The target is a TfoX/Sxy family protein from Tenuifilum: MNPFDALKERLLQIDGVEESTIMRKPCLRFNGDFLAMYLEKNNAIVIKTKPQLVKKYIDQGIASPFNITGRNFKEWIQLDQEFHNLAYDIITESIQM

The starting design is a minibinder of 81 residues: GEEEEEEEEIENLENRELKRKGKKYVKKMLKFMREEIEKEKNEEVRFYLREMFLIVFYAQAESFLRNGPDFDFPPFDEEEQ

Modelled complex:
């Protein structure tokens, strides 16, 4: 069983969370806005959230900035495999803000 | 009624303005994406970068159109060398 599949099952129990796509890839949305997706090539969960939470999770050492060409995107974090077990708590905190 | 028709027209005008600002935002982000990708010569890397940029920019444009801008442009921190 894919760890992201179990995470999705839990998150879909939250009102407003739905399965969707972005660029033809599976993702989750909350009230229509992009929330999270799994990137197979990186074995990483990518989460869009408020800049304040991005800073919090990076400072705690559990997330990385989502980086493209040396640019750290202000509303995006990446969770590598060792922190996938924290994804549910991180995403639910993001939804509550 | 007439009030219902007026409310619908006002909402349509507001939606057009939000869509216009969203389209302008998307154009700026696509221009940035093209400029960054042009710096890369490896085709596999260019393809990967295009996909990553488009995911980010599409999600941010959708949020802009629904909720207004959550950040000032640019949507990332300045380059670190």
């Amino acid at each position: 069983m894919n760890p992201f599949d179990a995470l999705k099952e839990r998150l879909l129990q939250i009102d407003g969370v739905e399965e969707s796509t972005i660029m033809r890839k599976p993702c989750l949305r909350f009230n229509g806005d992009f929330l999270a997706m799994y990137l197979e090539k990186n074995n990483a969960i990518v989460i869009k959230t408020k800049p304040q939470l991005v800073k919090k999770y990076i400072d705690q050492g559990i997330a990385s900035p989502f980086n493209i060409t040396g640019r750290n995107f202000k509303e995006w974090i990446q969770l590598d495999q060792e922190f996938h077990n924290l994804a549910y708590d991180i995403i639910t905190e993001s939804i509550q803000m | 009624g007439e009030e219902e028709e007026e409310e619908e027209e006002i909402e349509n005008l507001e939606n057009r303005e939000l869509k216009r600002k969203g389209k302008k935002y998307v154009k700026k982000m696509l221009k940035f994406m093209r400029e960054e990708i042009e710096k890369e010569k490896n085709e596999e890397v260019r393809f990967y970068l295009r996909e990553m940029f488009l995911i980010v920019f599409y999600a941010q444009a959708e949020s802009f159109l629904r909720n207004g801008p959550d950040f000032d442009f640019p949507p990332f921190d300045e380059e670190e060398q």

The site centers on a hydrophobic patch that includes target I22, M23, F34, M37, L39, F66, I68, F73 and W76, bordered by charged residues such as K25, R29, D33 and R71. The binder lays its second helix across this patch. Its first helix reaches target T69 and R71, while a short strand and the adjoining loop form backbone hydrogen bonds with target N72 and K74.

None of these binders has been made or assayed, so all structures and effects on binding are predictions. Each trial alters the best design so far, and its replacements carry forward only if the variant ranks higher.

## Trial 1: E36Q+M52A

E36Q+M52A ranks far lower than the starting design. In the binder's first helix, Q36 still touches target T69 but loses the hydrogen bond to it and the salt bridge to target R71. In the second helix, A52 reaches target I68 but no longer L39. Lost charge pairing, reduced hydrophobic packing or both could be responsible.

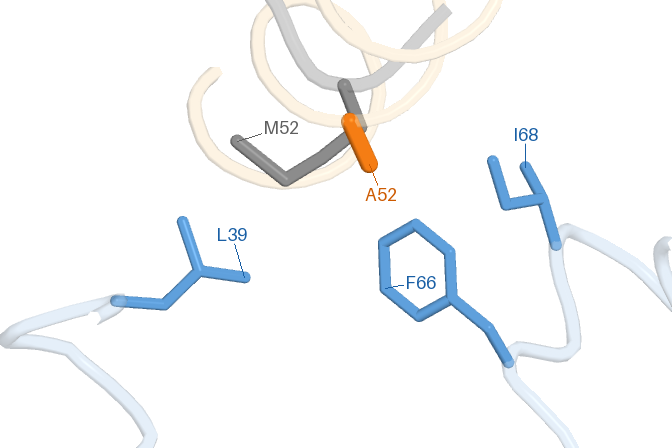
Binder M52A, with the old side chain in gray and the new in orange, beside target L39, F66 and I68 in blue. These views use one predicted model apiece and draw its polar contacts as dashes; only those that persist from model to model count as bonds in the text.

## Trial 2: F76Y+D77E

With F76Y+D77E, predicted affinity is about the same, and the starting design stays. Both replacements in the binder's strand are conservative. Y76 rests against target R71 and F73 as phenylalanine does, while E77 keeps the backbone hydrogen bond to target N72 and adds contact with K74.

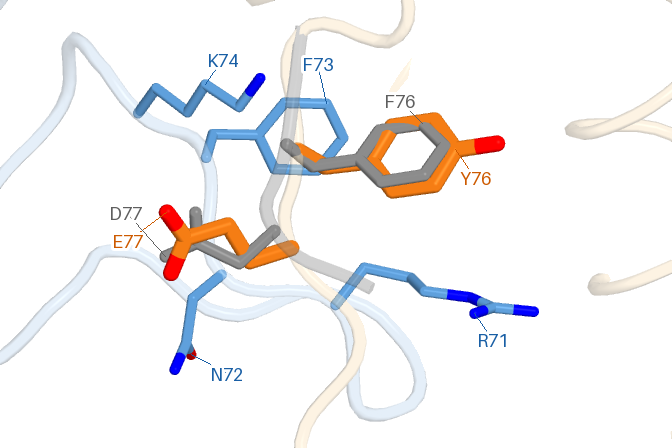
Binder F76Y+D77E with target R71, N72, F73 and K74.

## Trial 3: F32M+P75E

F32M+P75E leaves the ranking essentially unchanged. Binder M32, in the first helix, touches target F73 as well as R71. However, loop residue E75 only grazes target K74, and binder positions 74, 75 and 77 lose their backbone hydrogen bonds to the target. Gains and losses may cancel.

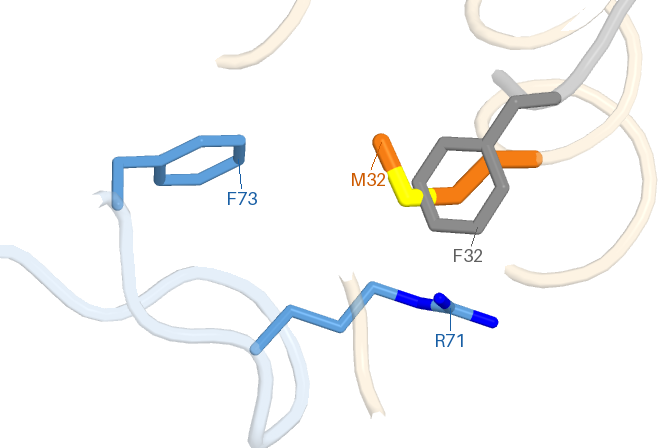
Binder F32M beside target R71 and F73.

## Trial 4: F32M+F76Y

F32M+F76Y is predicted to boost binding and becomes the best design so far. The new side chains keep the old partners, M32 against target R71 and Y76 against target R71 and F73. Nearby, binder E36 trades its hydrogen bond to target T69 for packing against R71, and binder E79 gains hydrogen bonds to target N67 and the G70 backbone. Each replacement has already appeared in a neutral pair, so the benefit may come from how they seat this region together.

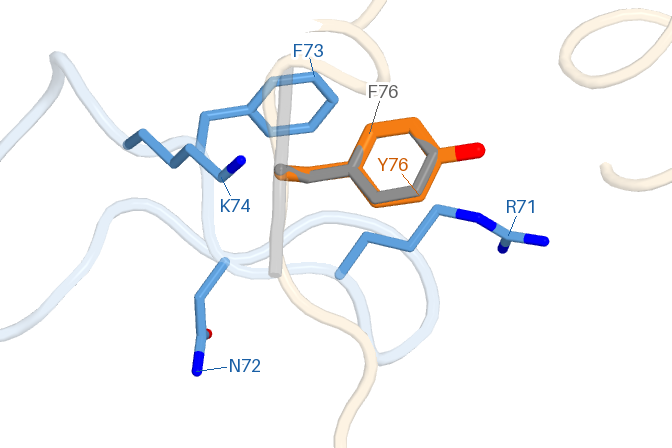
Binder F76Y alongside target R71, N72, F73 and K74.

## Trial 5: M32E+Y76H

Predicted affinity decreases sharply with M32E+Y76H. Binder E32 forms a salt bridge with target R71, but binder E36 loses its own, so one charge pair merely replaces another. H76 has no lasting contact with the target, suggesting that this smaller, more polar ring substitutes poorly for tyrosine against target R71 and F73.

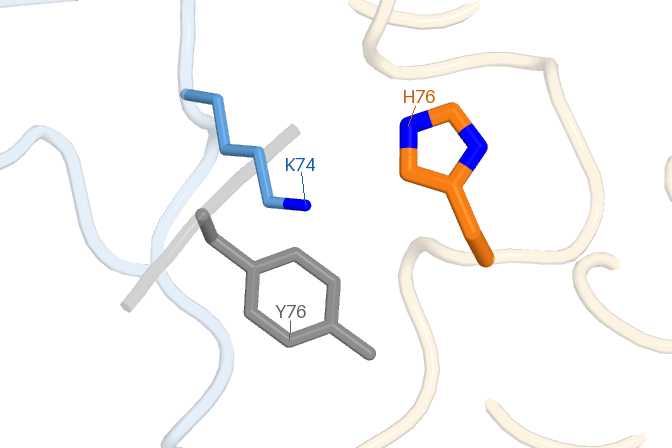
Binder Y76H near target K74, with the old binder superimposed on the new pose.

## Trial 6: M32K+E62G

By the score, M32K+E62G is far inferior. The variant cannot be placed reliably on the target, so any explanation rests on the earlier contacts. Binder K32 would bring positive charge beside target R71. Binder G62 removes the salt bridge to target R29 and may also loosen the second helix.

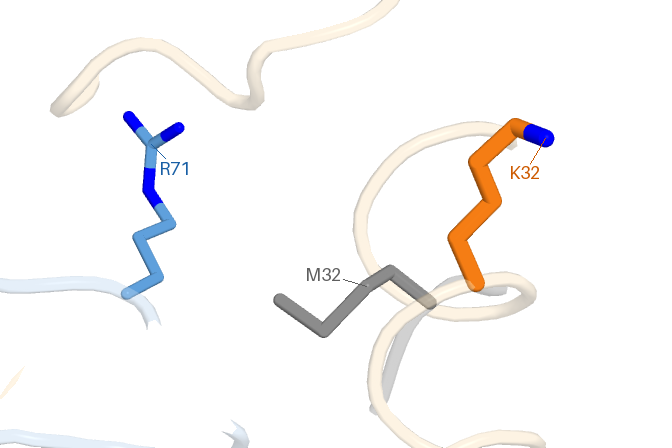
Binder M32K next to target R71.

## Trial 7: Y48D+E51Q

Y48D+E51Q ranks about level with the best design so far and is not kept. Binder position 48 exchanges a hydrogen bond to target N42 for a salt bridge to K41, while binder position 51 gives up its salt bridge to target K25. One charge pair may compensate for the other at this end of the second helix.

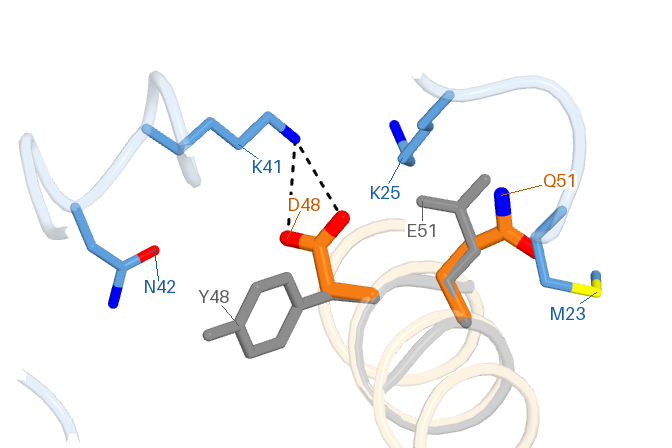
Binder Y48D+E51Q with target M23, K25, K41 and N42.

## Trial 8: A59Q+R66H

A59Q+R66H is predicted to diminish binding greatly, and no dependable pose emerges. Binder A59 fits against target F34, K48 and W76, where glutamine may be too large. Binder R66 forms a salt bridge with target D33, which a shorter, mostly neutral histidine is unlikely to preserve.

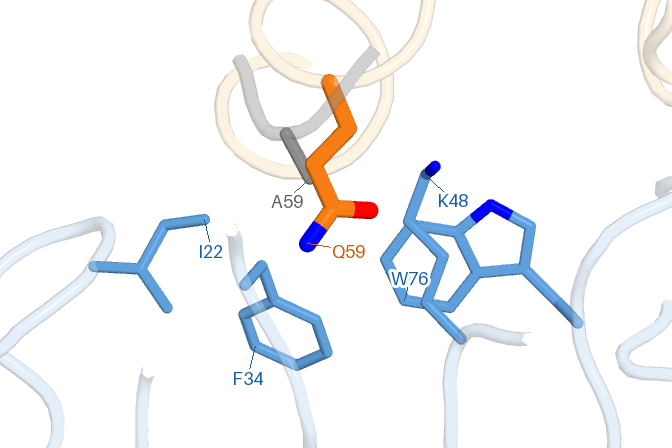
Binder A59Q, overlaid on the earlier pose, among target I22, F34, K48 and W76.

## Trial 9: Q60S+P75E

Predicted affinity increases with Q60S+P75E, and both replacements join the best design so far. Binder S60 gives up the hydrogen bond that glutamine makes to target W76. Binder E75 lies against target K74 and, unlike in trial 3, retains the backbone hydrogen bond to it. Binder D77 gains a salt bridge to the same lysine, and binder P74 now touches target F73. A better seated loop and strand may explain the gain, though neither replacement can be credited alone.

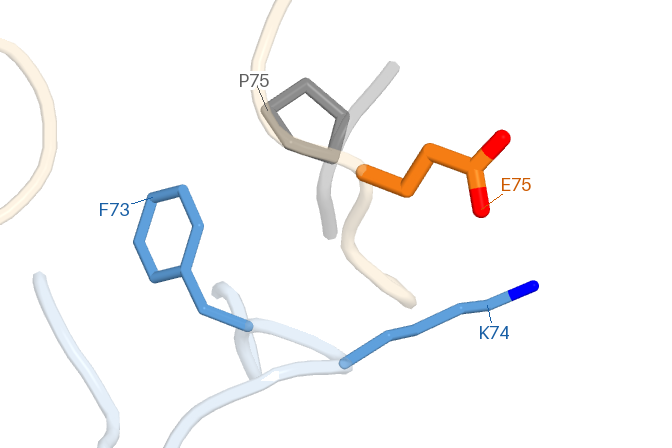
Binder P75E beside target F73 and K74.

## Trial 10: E5A+F53Y

The E5A+F53Y variant ranks far lower, and its placement is uncertain. Binder E5, in the first helix, has no persistent target contact, whereas binder F53 sits against target I68 and T69. Burying an added hydroxyl there could be costly, although an effect of E5A on the binder's fold is also possible.

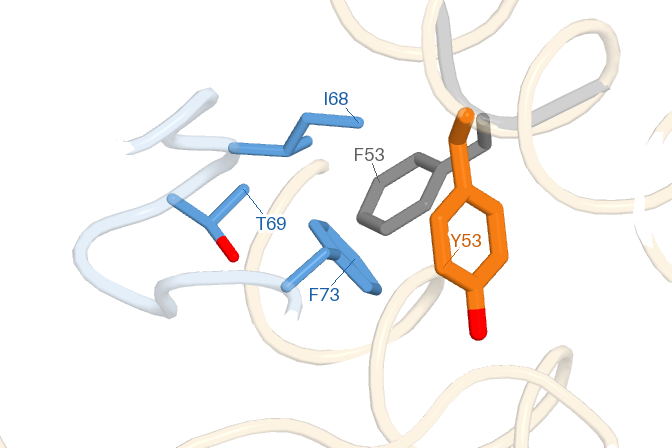
Binder F53Y with target I68, T69 and F73.

## Trial 11: E5A+E79V

For E5A+E79V, predicted affinity is much lower. Binder position 5 still has no steady partner on the target. In the terminal loop, V79 touches target N72, but the hydrogen bonds of E79 to target N67 and G70 are gone. Losing this polar anchor is a plausible cause, though E5A is common to this trial and the preceding one.

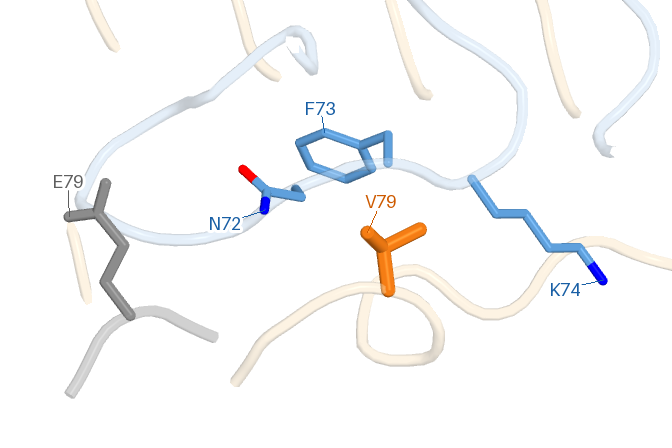
Binder E79V near target N72, F73 and K74, with the old binder superimposed on the new pose.

## Trial 12: M52L+N67H

M52L+N67H is inferior by the score. Binder L52 meets target L39, F66 and I68 just as methionine does, and binder H67 keeps the hydrogen bond to target D33 while also resting against it. The contacts do not explain the decline.

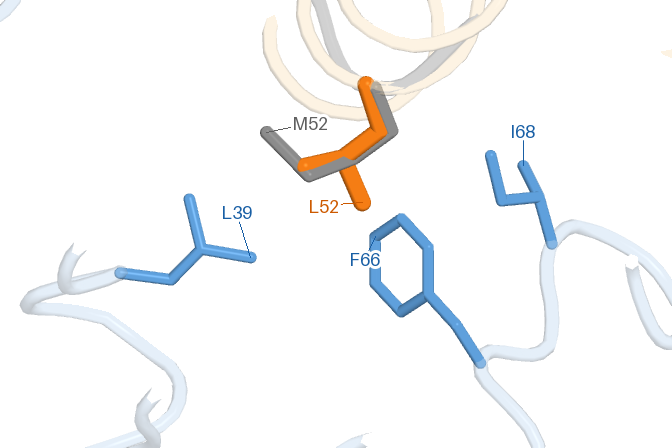
Binder M52L against target L39, F66 and I68.

## Trial 13: L49F+R66E

A large decrease in predicted affinity follows L49F+R66E, and the model settles on no trustworthy pose. Binder E66 would face target D33 with a like charge, turning a salt bridge into repulsion. At binder position 49, phenylalanine may crowd target T69, which the leucine already touches.

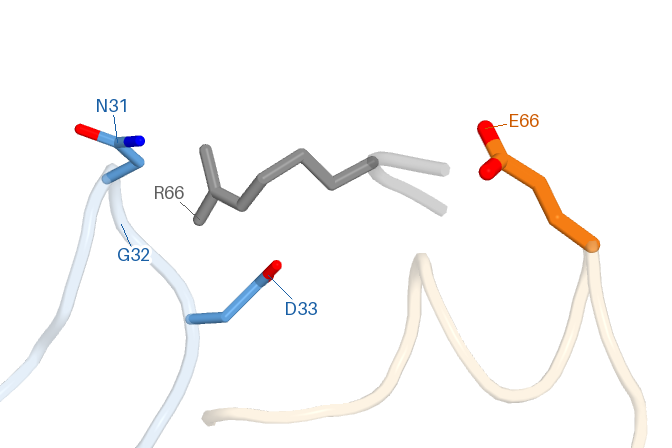
Binder R66E, overlaid on the earlier pose, beside target N31, G32 and D33.

## Trial 14: I55V+V56L

I55V+V56L ranks much lower, with no reliable bound arrangement. Binder I55 contacts target I22, M23, M37 and W76, and binder V56 contacts target F66, F73 and W76. Both positions stay hydrophobic, but one shrinks and the other grows, which suggests that the center of the patch is sensitive to shape.

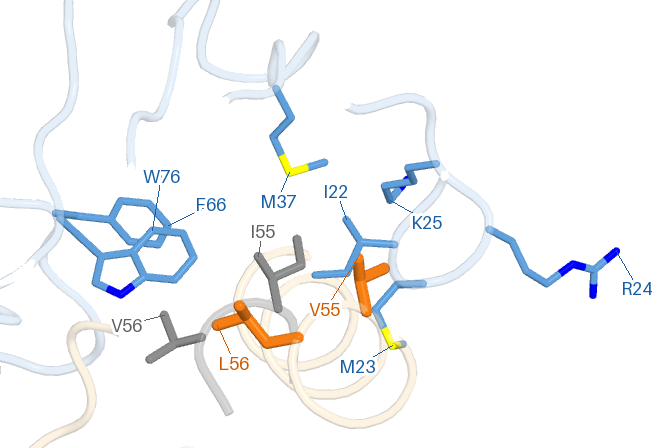
Binder I55V+V56L, overlaid on the earlier pose, with target residues including I22, M23, M37, F66 and W76.

## Trial 15: E51R+F53H

E51R+F53H is predicted to diminish binding severely and leaves the pose unresolved. Binder R51 would put positive charge beside target K25, the salt bridge partner of E51. Binder H53 would offer a more polar ring to target I68 and T69. Either change could unsettle the second helix's fit.

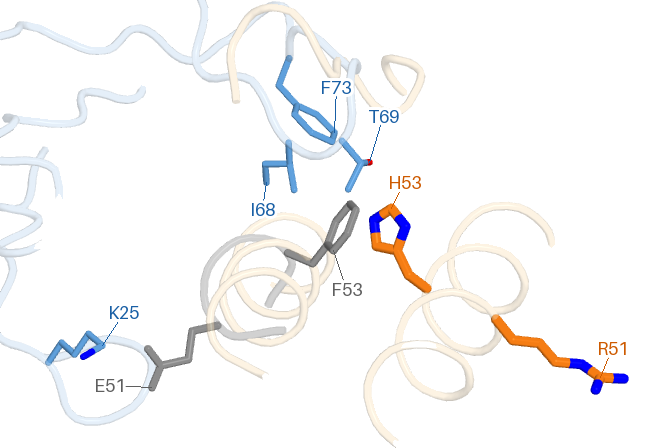
Binder E51R+F53H, overlaid on the earlier pose, with target K25, I68, T69 and F73.

## Trial 16: F53Y+N67E

The pair F53Y+N67E is far inferior by the score and yields no credible pose. The similar outcome in trial 10 strengthens the suspicion that tyrosine fits poorly at binder position 53. Yet binder E67 would also place a carboxylate beside target D33, so the cause is not isolated.

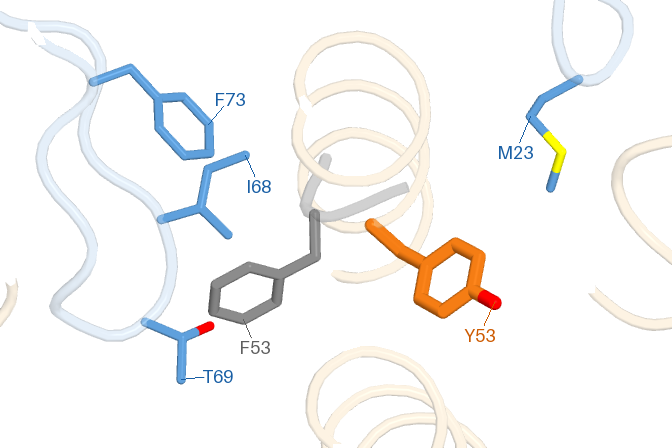
Binder F53Y among target M23, I68, T69 and F73.

## Trial 17: Y48K+Y76H

With Y48K+Y76H, predicted affinity is far lower. Binder K48 preserves the hydrogen bond to target N42, but binder H76 only brushes target R71 and leaves F73. Binder E75 loses its backbone hydrogen bond to target K74, and packing shifts around binder M52 and F53. Together with trial 5, this points toward the histidine, without clearing Y48K.

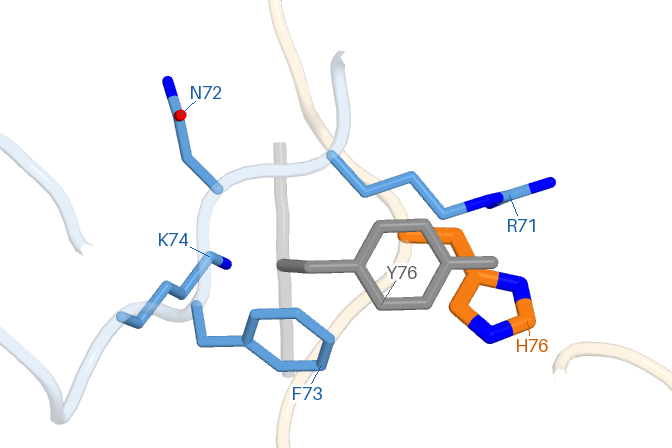
Binder Y76H alongside target R71, N72, F73 and K74.

## Trial 18: M52T+V56E

M52T+V56E ranks far lower and cannot be positioned with confidence. Binder T52 is probably too short to span target L39, F66 and I68. Binder E56 would bury a charge among target F66, F73 and W76, aromatic residues that offer no countercharge.

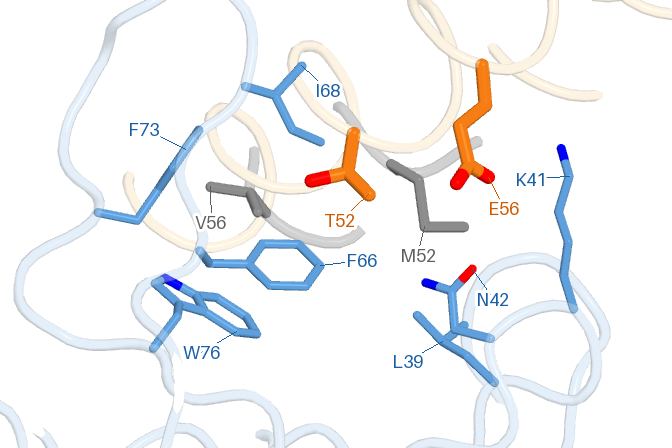
Binder M52T+V56E with target residues including L39, F66, I68, F73 and W76.

## What the predictions favor

The best design overall carries F32M+F76Y from trial 4 and Q60S+P75E from trial 9. It ranks far higher than the start, and its interface is predicted with confidence.

Its sequence is: GEEEEEEEEIENLENRELKRKGKKYVKKMLKMMREEIEKEKNEEVRFYLREMFLIVFYASAESFLRNGPDFDFPEYDEEEQ

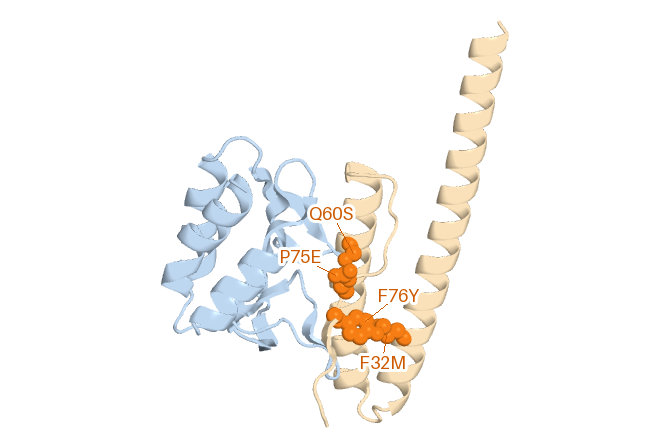
The final complex, with the target in pale blue, the binder in pale orange and side chains that differ from the start as orange spheres.

Because the replacements come in pairs, preferences at single positions are inferences. The predictions favor a closely fitted hydrophobic face on the binder's second helix: flexible M52 and nonpolar, aromatic F53 by target I68, branched I55 and V56 around target W76, and small A59 against target F34. Around this core they favor complementary charges, pairing binder E36, E62 and R66 with target R71, R29 and D33, respectively. Binder positions 48 and 51 tolerate an exchange of polar contacts, and position 60 accepts a small serine.

Along target residues 70 to 74, the preferred binder combines M32 with aromatic Y76 and keeps backbone hydrogen bonds through the acidic residues E75, D77 and E79. The changes to avoid in the binder, according to the predictions, are polar or resized side chains in the core, histidine at position 76, loss of the polar anchor at position 79, and like charges facing target K25, D33 or R71.